# A Minibinder for the Bromodomain of Bromodomain-containing factor 2

The target is the bromodomain of Bromodomain-containing factor 2 from Saccharomyces cerevisiae.

Target sequence: KTLQKKFRTCLKILKVLMSKKNSDINFPFLQPVDPIALNLPNYFDVVKNPMDLGTISNNLMNWKYKTIDQFVDDLNLVFYNCFQFNPEGNEVHSMGKKLKELFNFHWLEN

Starting binder, the first parent sequence: ENLSPEERRERRRQRRHDRRVIRRQIRILRRMRRRARRGELPEQNVTMMKNLLLFLLERAKKDSLTQDDYDEFKAEINE

Co-folded model of the target and the binder:
């Protein structure tokens, strides 16, 4: 497959993750965390490298990624940040885990 | 607001979906609050969930929810 085809597949998978069908698990991750708006003054003490699905979507559409691995790394960073800020047993942690499983399912399919 | 019949049907389907999702998330928030009161969950995680749910509510208001839906859910989220 050409690199352009591979990036179109990445965008298709990302659209599934961001879709309204999955809104019960994806809404924490659709846009950058704004610690002031969310009243989370310690967020950047815990999360050093913020990332979100909206930023990844923009990066894909603006050709910011040069390799497929860069896309996957940013997606895994979304999940990693979620797990760092939201310990296991936290419902937001569970949403991130489910979204990661959804990504892995579609990634293996493609 | 000059929606076609097809657009009105889609808006009503969207409203039903958004109401179901938000009600589920409010139940989760209430559980998180109880766990935080028992010391089983940090308060900052409750704060994060609450404010994220308010963002979800604002998006749903623009898309599908009525003012009555919005007022009902906002009160429940802020209780």
């Amino acid at each position: 497959k050409t690199l352009q085809k591979k990036f179109r597949t990445c965008l298709k998978i990302l659209k599934v993750l961001m879709s309204k069908k999955n809104s019960d698990i994806n809404f924490p991750f659709l846009q950058p965390v704004d610690p002031i708006a969310l009243n989370l003054p310690n967020y950047f003490d815990v999360v050093k490298n913020p990332m979100d699905l909206g930023t990844i979507s923009n990066n894909l559409m603006n050709w910011k990624y040069k390799t497929i691995d860069q896309f996957v790394d940013d997606l895994n960073l979304v999940f990693y940040n979620c797990f760092q800020f939201n310990p296991e047993g936290n419902e937001v942690h569970s949403m991130g885990k489910k979204l990661k499983e959804l990504f892995n399912f579609h990634w293996l399919e493609n | 607001e000059n929606l076609s019949p097809e657009e009105r049907r889609e808006r009503r389907r969207q409203r039903r979906h958004d109401r179901r999702v938000i009600r589920r998330q409010i139940r989760i928030l209430r559980r998180m609050r109880r766990r935080a009161r028992r010391g089983e969950l940090p308060e900052q995680n409750v704060t994060m969930m609450k404010n994220l749910l308010l963002f979800l509510l604002e998006r749903a208001k623009k898309d599908s929810l009525t003012q009555d839906d919005y007022d009902e859910f906002k009160a429940e989220i802020n209780e």

Every structure and every binding outcome here is computed by a structure prediction model; no assay has measured any of them.

## L41E

Problem. L41 sits in the binder's loop between helix 1 and helix 2, where it packs against the target's N90. Replace it with glutamate. How does L41E look for predicted binding?

Solution. Poor; predicted binding deteriorates sharply, and the parent sequence stays as it is. The model no longer settles on a confident placement for the binder, so E41 has no contacts that can be trusted. A likely reason is charge: the change swaps a greasy side chain for a negative one close to the target's own acidic E91.

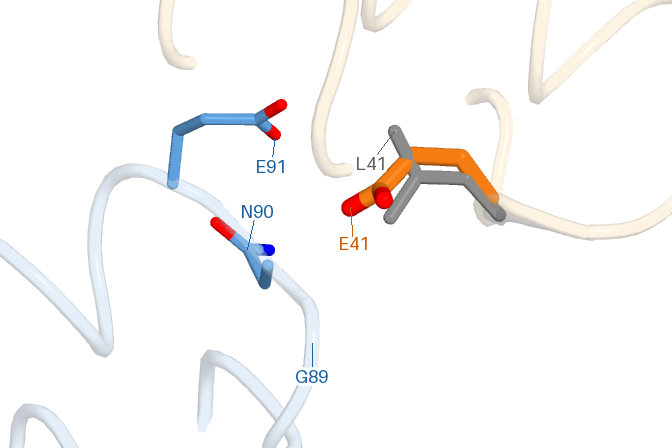
Close-up of L41E laid onto the earlier design's pose, with the old side chain gray, the new one orange and target residues G89, N90 and E91 blue. Each close-up shows one of several predicted models, with close polar atoms joined by dashes; only those that persist from model to model count as bonds in the text.

## Q25G

Problem. Q25, on helix 1 of the binder, hydrogen-bonds to the backbone of the target's D24 and rests against the target's F27. Glycine takes its place. Could you give your best estimate of whether Q25G strengthens, weakens or preserves predicted binding to the target?

Solution. Weakens, by this estimate, and by a large margin. The parent sequence is kept. Again the model gives no confident pose. Glycine has no side chain with which to replace either contact, and it also tends to loosen a helix, so the loss probably reflects a missing side chain, a less stable helix or both.

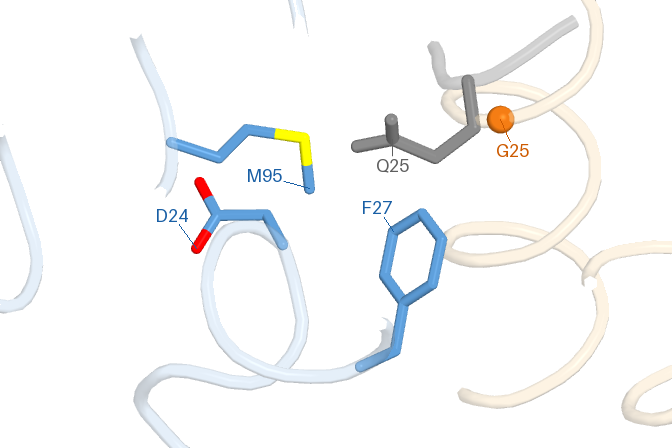
Close-up of Q25G with target residues D24, F27 and M95.

## F55E

Problem. F55 lies on helix 2 of the binder and packs against the target's L38. The change puts a glutamate there. Characterise the predicted binding outcome of F55E.

Solution. Improved binding, as predicted, so F55E is carried forward into the parent sequence. E55 forms a hydrogen bond with the target's Q31 in place of the phenylalanine's packing on L38. It seems that this spot does not need a large aromatic group, and that a polar side chain can find a suitable polar partner here.

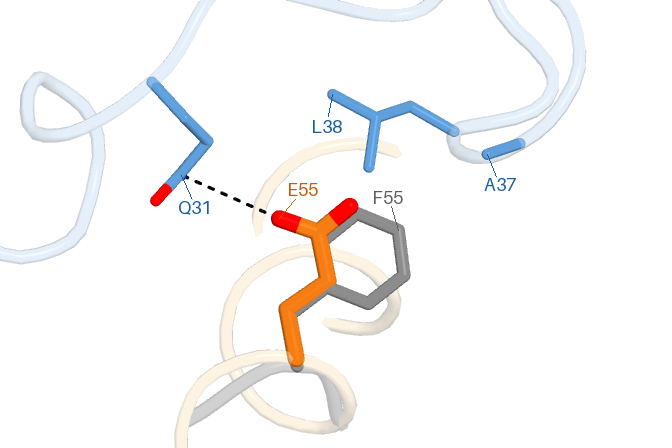
Close-up of F55E with target residues Q31, A37 and L38.

## R35G

Problem. R35 is near the end of helix 1 in the binder. Its side chain hydrogen-bonds to the backbone of the target's G89 and forms a salt bridge with the target's E91. Glycine would remove all of that. How does R35G look for predicted binding?

Solution. Promising: predicted binding improves, and R35G joins F55E in the parent sequence. G35 itself has no steady contact with the target. Elsewhere, the binder's M48 now packs on V92 and its M49 on E91, while Q44 loses its hydrogen bond to N42 and its packing on F85, and N45 loses its packing on N90. These mixed shifts do not clearly explain the gain. They suggest only that the arginine's salt bridge is dispensable, perhaps because helix 2 settles differently without it.

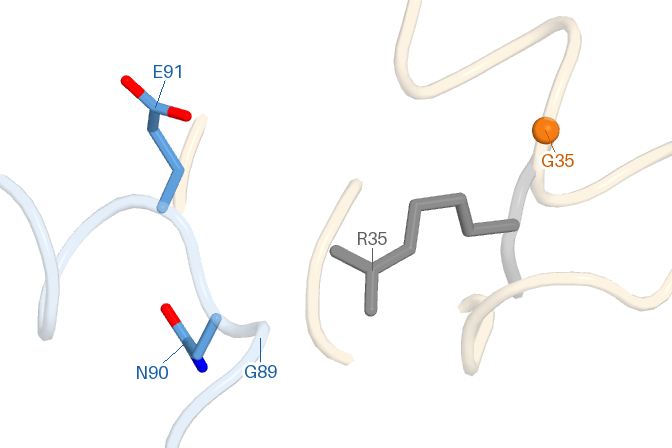
Close-up of R35G with target residues G89, N90 and E91.

## E55R

Problem. Return to position 55 on helix 2, where the parent sequence now has glutamate. E55 has been seen hydrogen-bonding to the target's Q31, and in the pose compared here it packs on L38. Arginine reverses its charge. Could you give your best estimate of whether E55R strengthens, weakens or preserves predicted binding to the target?

Solution. Weakens, by this estimate, and severely; E55 stays in the parent sequence. R55 does find contacts, packing on Q31 and hydrogen-bonding to the backbone of P32. Meanwhile, the binder's M48 loses V92 and its M49 loses E91. A long, positively charged side chain seems to suit this spot poorly, even when it has something to hold.

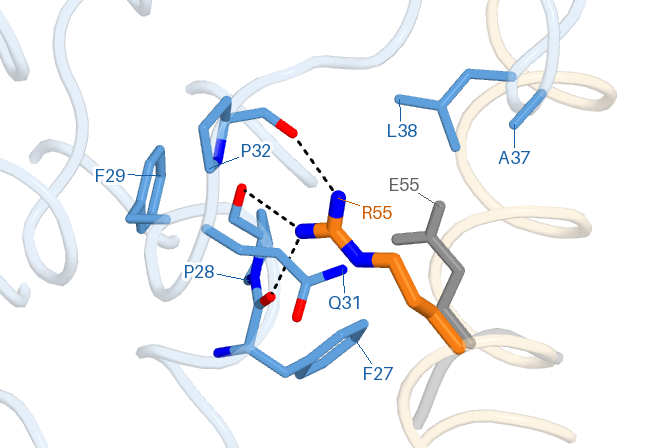
Close-up of E55R with target residues F27, P28, F29, Q31, P32, A37 and L38.

## F73Y

Problem. F73 belongs to helix 3 of the binder and makes no steady contact with the target. Tyrosine adds a single hydroxyl group to the same ring. Characterise the predicted binding outcome of F73Y.

Solution. Impaired binding, as predicted, though the drop is not among the largest. The parent sequence keeps F73. Y73 does not touch the target either, so the interface contacts leave the result unexplained. One possibility is that F73 helps pack the binder's own helices together, where an added polar group would be unwelcome.

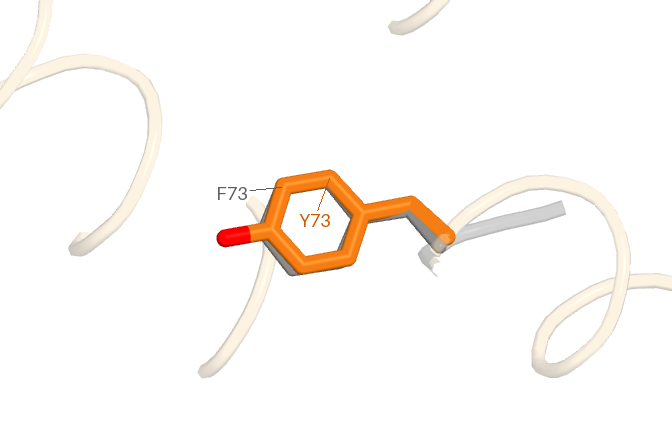
Close-up of F73Y, with no target residue close enough to be drawn.

## M49W

Problem. M49, on helix 2 of the binder, packs against the target's F27 and E91. Tryptophan is far bulkier and aromatic. How does M49W look for predicted binding?

Solution. Poor; predicted binding deteriorates sharply, and M49 remains in the parent sequence. W49 keeps F27 and E91 and also reaches V92 and M95. Around it, however, the binder's V21 loses its packing on S23, M32 loses E91, and N45 loses its hydrogen bond to N90. The likely reason is size: the large ring system gains surface of its own but appears to disturb its neighbours.

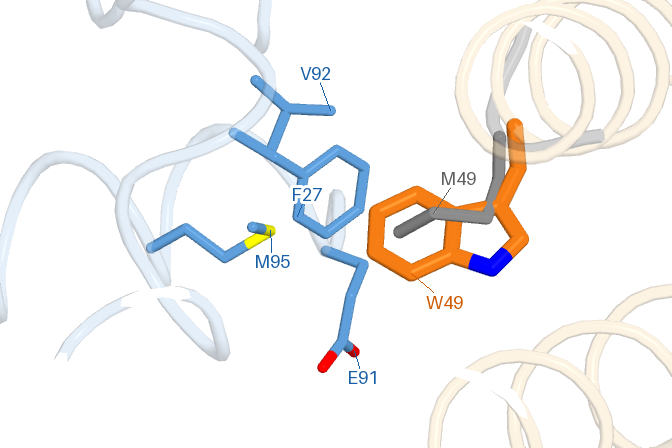
Close-up of M49W with target residues F27, E91, V92 and M95.

## R19L

Problem. R19 is on helix 1 of the binder and has no steady contact with the target. Leucine exchanges its positive charge for a greasy side chain. Could you give your best estimate of whether R19L strengthens, weakens or preserves predicted binding to the target?

Solution. Weakens, by this estimate, to a plain but not extreme degree. The parent sequence is unchanged. L19 has no steady contact with the target either, and no neighbouring contact shifts, so the interface offers no explanation for this result.

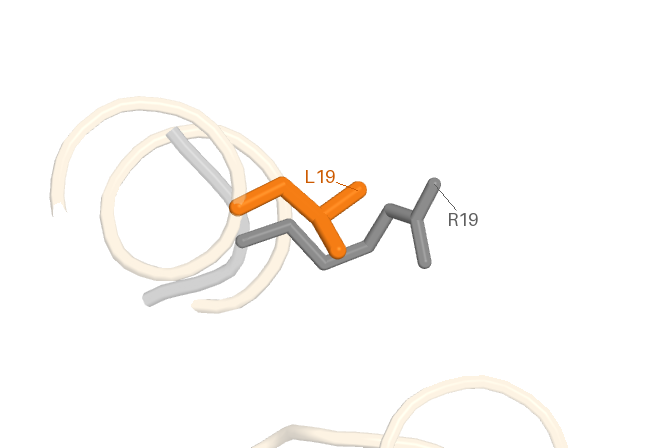
Close-up of R19L, with no target residue close enough to be drawn.

## N51Q

Problem. N51, on helix 2 of the binder, hydrogen-bonds to the backbone of the target's L38 and packs against the same residue. Glutamine carries the same amide group on a side chain one carbon longer. Characterise the predicted binding outcome of N51Q.

Solution. Severely impaired binding, as predicted, so N51 stays in the parent sequence. Q51 still packs on L38 but loses the hydrogen bond to its backbone. Since the chemical group is the same, length is the probable culprit: the longer side chain seems unable to place its amide where the shorter one does.

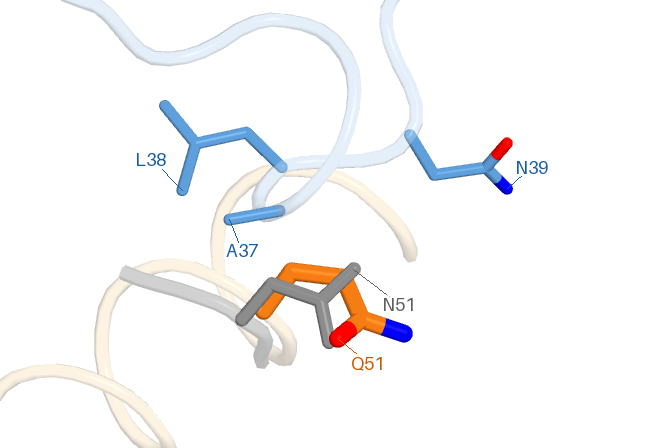
Close-up of N51Q with target residues A37, L38 and N39.

## R59Q

Problem. R59 lies further along helix 2 of the binder and only brushes the target's L30 and Q31. Glutamine is polar but uncharged. How does R59Q look for predicted binding?

Solution. Poor; predicted binding deteriorates sharply, and R59 is retained in the parent sequence. Q59 has no steady contact with the target. The binder's N45 gains packing on N90, but V21 loses S23, M32 loses E91 and M48 loses V92. Losing so faint a contact at position 59 hardly accounts for so large a drop; the wider losses fit it better, though why they follow from this change is unclear.

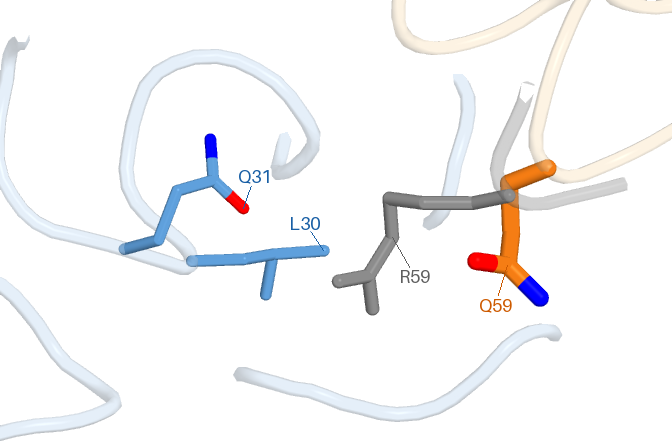
Close-up of R59Q with target residues L30 and Q31.

## L53R

Problem. L53, on helix 2 of the binder, makes only a marginal contact with the target's F27. Arginine is longer and positively charged. Could you give your best estimate of whether L53R strengthens, weakens or preserves predicted binding to the target?

Solution. Weakens, by this estimate, and heavily; the parent sequence keeps L53. No confident pose emerges, so there are no new contacts to read. With so little target contact to lose, the damage may lie within the binder, if L53 helps hold the helices together and a charge cannot.

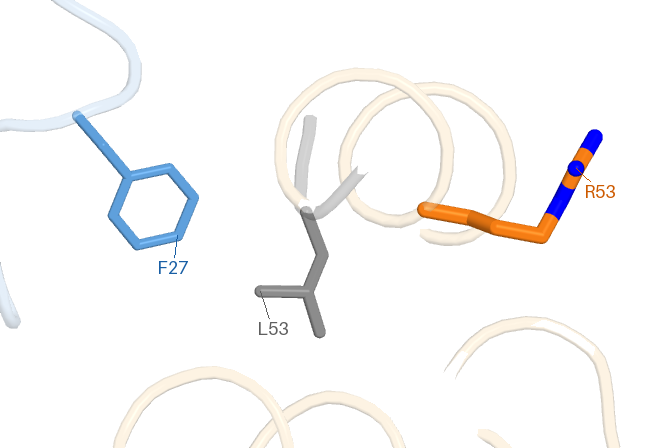
Close-up of L53R laid onto the earlier design's pose, with target residue F27.

## M32R

Problem. M32, on helix 1 of the binder, packs against the target's E91. Arginine could offer that acidic residue a positive charge. Characterise the predicted binding outcome of M32R.

Solution. Severely impaired binding, as predicted, and M32 stays in the parent sequence. R32 does form a salt bridge with E91, and the binder's N51 gains a hydrogen bond to the backbone of A37. Yet D18 loses its salt bridge with K20, V21 its packing on S23, and Q25 its hydrogen bond to the backbone of D24. The new charge pair apparently does not repay the loss of a greasy side chain and the contacts that go with it.

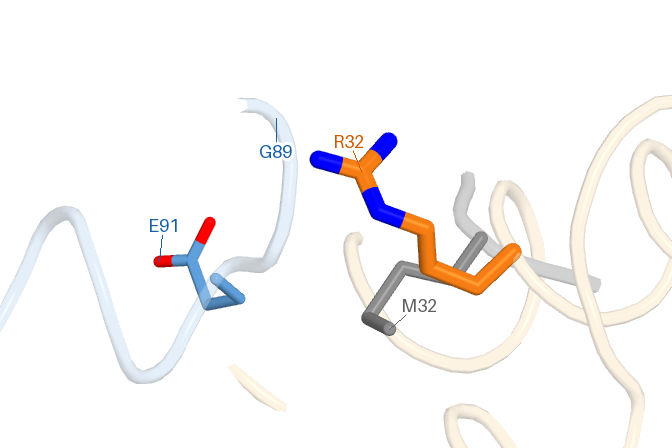
Close-up of M32R with target residues G89 and E91.

## L52V

Problem. L52, on helix 2 of the binder, packs against the target's F27, P28 and L38. Valine is also greasy, but smaller. How does L52V look for predicted binding?

Solution. Poor; predicted binding deteriorates sharply, and L52 remains in the parent sequence. The model loses its confident pose. Because both side chains are greasy, size is the natural suspect: valine probably leaves part of the space between these target residues unfilled.

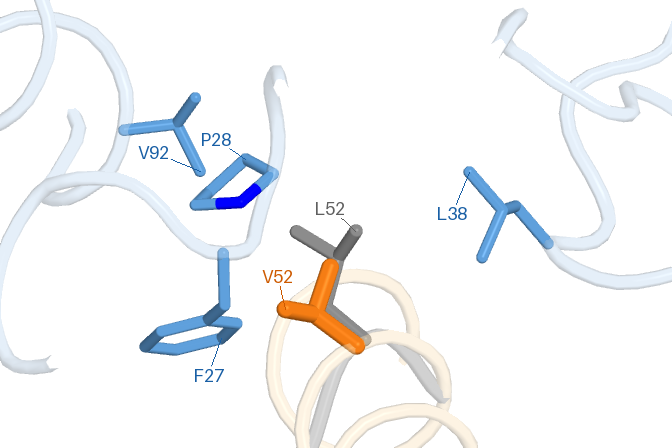
Close-up of L52V laid onto the earlier design's pose, with target residues F27, P28, L38 and V92.

## M49F

Problem. Position 49 on helix 2 comes up again. The parent sequence has methionine there, packed on the target's F27 and E91. Phenylalanine is aromatic but smaller than tryptophan. Could you give your best estimate of whether M49F strengthens, weakens or preserves predicted binding to the target?

Solution. Strengthens, by this estimate. M49F enters the parent sequence alongside F55E and R35G. F49 packs on the same F27 and E91, while the binder's Q25 loses its hydrogen bond to the backbone of D24. A single aromatic ring seems to suit the aromatic F27 without the bulk of tryptophan.

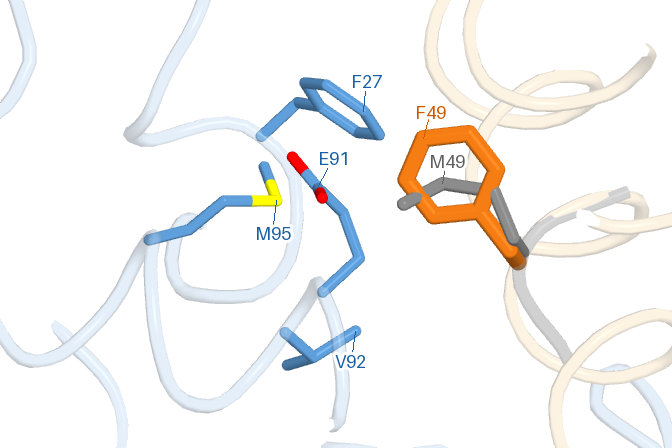
Close-up of M49F with target residues F27, E91, V92 and M95.

## L56D

Problem. L56, on helix 2 of the binder, packs against the target's F27. Aspartate is shorter and negatively charged. Characterise the predicted binding outcome of L56D.

Solution. Severely impaired binding, as predicted; the parent sequence keeps L56. No confident pose survives. A charged group is a poor substitute for a greasy one against an aromatic ring, which is probably the main fault.

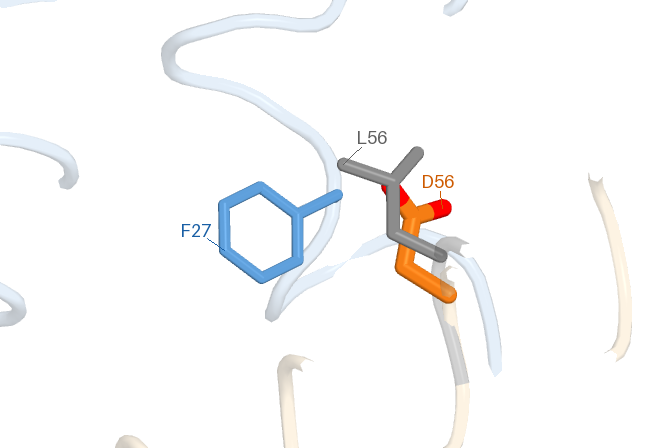
Close-up of L56D with target residue F27.

## R59M

Problem. R59, at the edge of the contact on helix 2, still only grazes the target's L30 and Q31. This time the replacement is methionine, which is uncharged and greasy. How does R59M look for predicted binding?

Solution. Unremarkable, with predicted binding about the same. The parent sequence therefore keeps R59. M59 packs on L30, and the binder's H17 gains a hydrogen bond to S23. A greasy side chain seems acceptable beside L30, so a positive charge does not appear essential here.

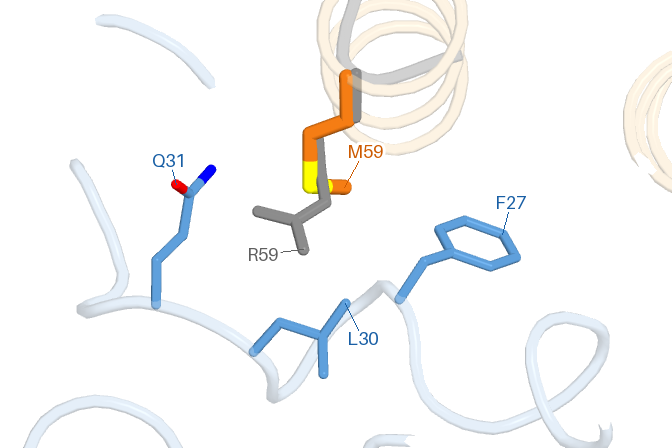
Close-up of R59M with target residues F27, L30 and Q31.

## R24F

Problem. The binder's R24, on helix 1, lies lightly against the target's D24. Phenylalanine removes the positive charge and brings in an aromatic ring. Could you give your best estimate of whether R24F strengthens, weakens or preserves predicted binding to the target?

Solution. Weakens, by this estimate, and by a wide margin; R24 stays in the parent sequence. F24 has no steady contact with the target. Some hydrogen bonds appear elsewhere, from the binder's H17 to S23, Q25 to the backbone of D24, and Q44 to N42. V21 loses its packing on S23, and Q25 loses its bond to the side chain of D24. The likeliest cause is the loss of a positive charge beside an acidic residue.

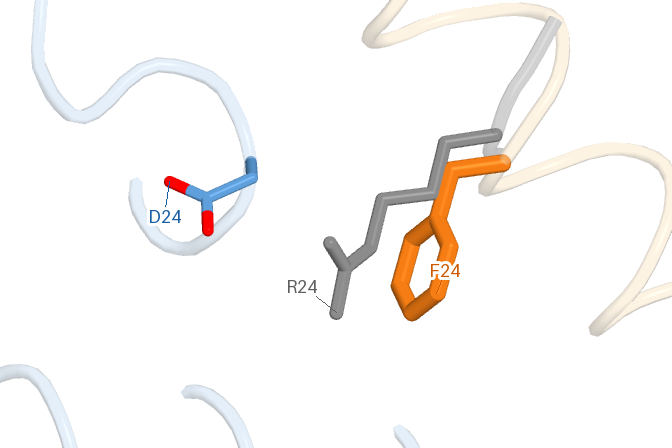
Close-up of R24F with target residue D24.

## E55I

Problem. E55, on helix 2 of the binder, hydrogen-bonds to the target's Q31. Isoleucine is greasy and cannot form that bond through its side chain. Characterise the predicted binding outcome of E55I.

Solution. Essentially unchanged binding, as predicted, so the parent sequence keeps E55. I55 lies only lightly against Q31 and L38, while the binder's Q25 gains a hydrogen bond to the backbone of D24. The bond to Q31 therefore seems helpful at most, not indispensable.

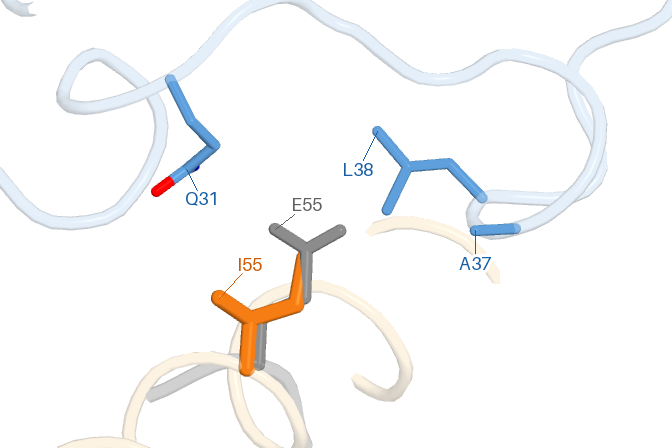
Close-up of E55I with target residues Q31, A37 and L38.

## The resulting design

The best design overall is the starting sequence with F55E/R35G/M49F, and its predicted binding is far better than that of the start.

Final binder: ENLSPEERRERRRQRRHDRRVIRRQIRILRRMRRGARRGELPEQNVTMFKNLLLELLERAKKDSLTQDDYDEFKAEINE

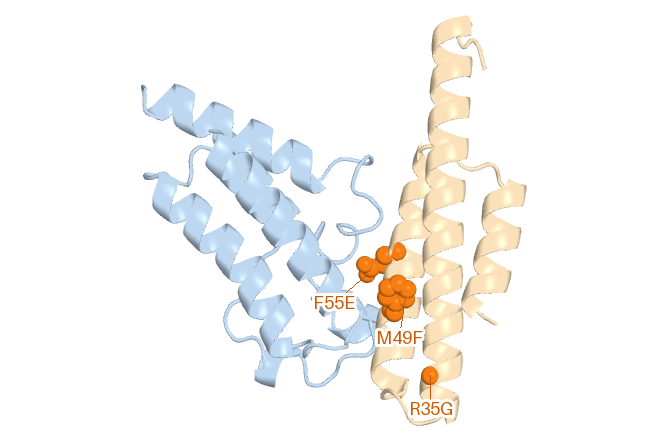
The whole final complex, with the target pale blue, the binder pale orange and the side chains that differ from the start shown as orange spheres.

## What this target wants from a binder

The predictions favor a binder that lays two helices against the target and fills the greasy surface around F27 and L38. Helix 2 carries much of this. Position 52 favors a full-sized leucine, since even valine fails, and position 56 favors a greasy side chain over a charged one. Position 49 favors a medium aromatic: phenylalanine does better than methionine, and tryptophan seems too large. Position 51 favors asparagine, whose short amide side chain reaches the backbone around L38.

Helix 1 adds a more polar edge. Q25 serves both D24 and F27, and an arginine at position 24 appears to suit the acidic D24. Position 32 favors methionine, even though E91 might seem to invite a positive charge. D18 and D63 both pair with the target's K20 in the final model, which makes sense for acidic residues, but neither was varied.

The rim is more forgiving, within limits. Position 55 accepts glutamate or isoleucine about equally, does less well with phenylalanine, and fails with arginine. Position 59 accepts arginine or methionine but not glutamine. At position 35, glycine is preferred to arginine, a warning that a visible salt bridge is not always worth keeping.

The predictions advise against charges at positions 41, 53 and 56, and against gaps at positions 25 and 52. They also advise care away from the interface, since F73Y and R19L both weaken predicted binding without touching the target. Most positions were tried with only one replacement, so these preferences are best read as leads to test.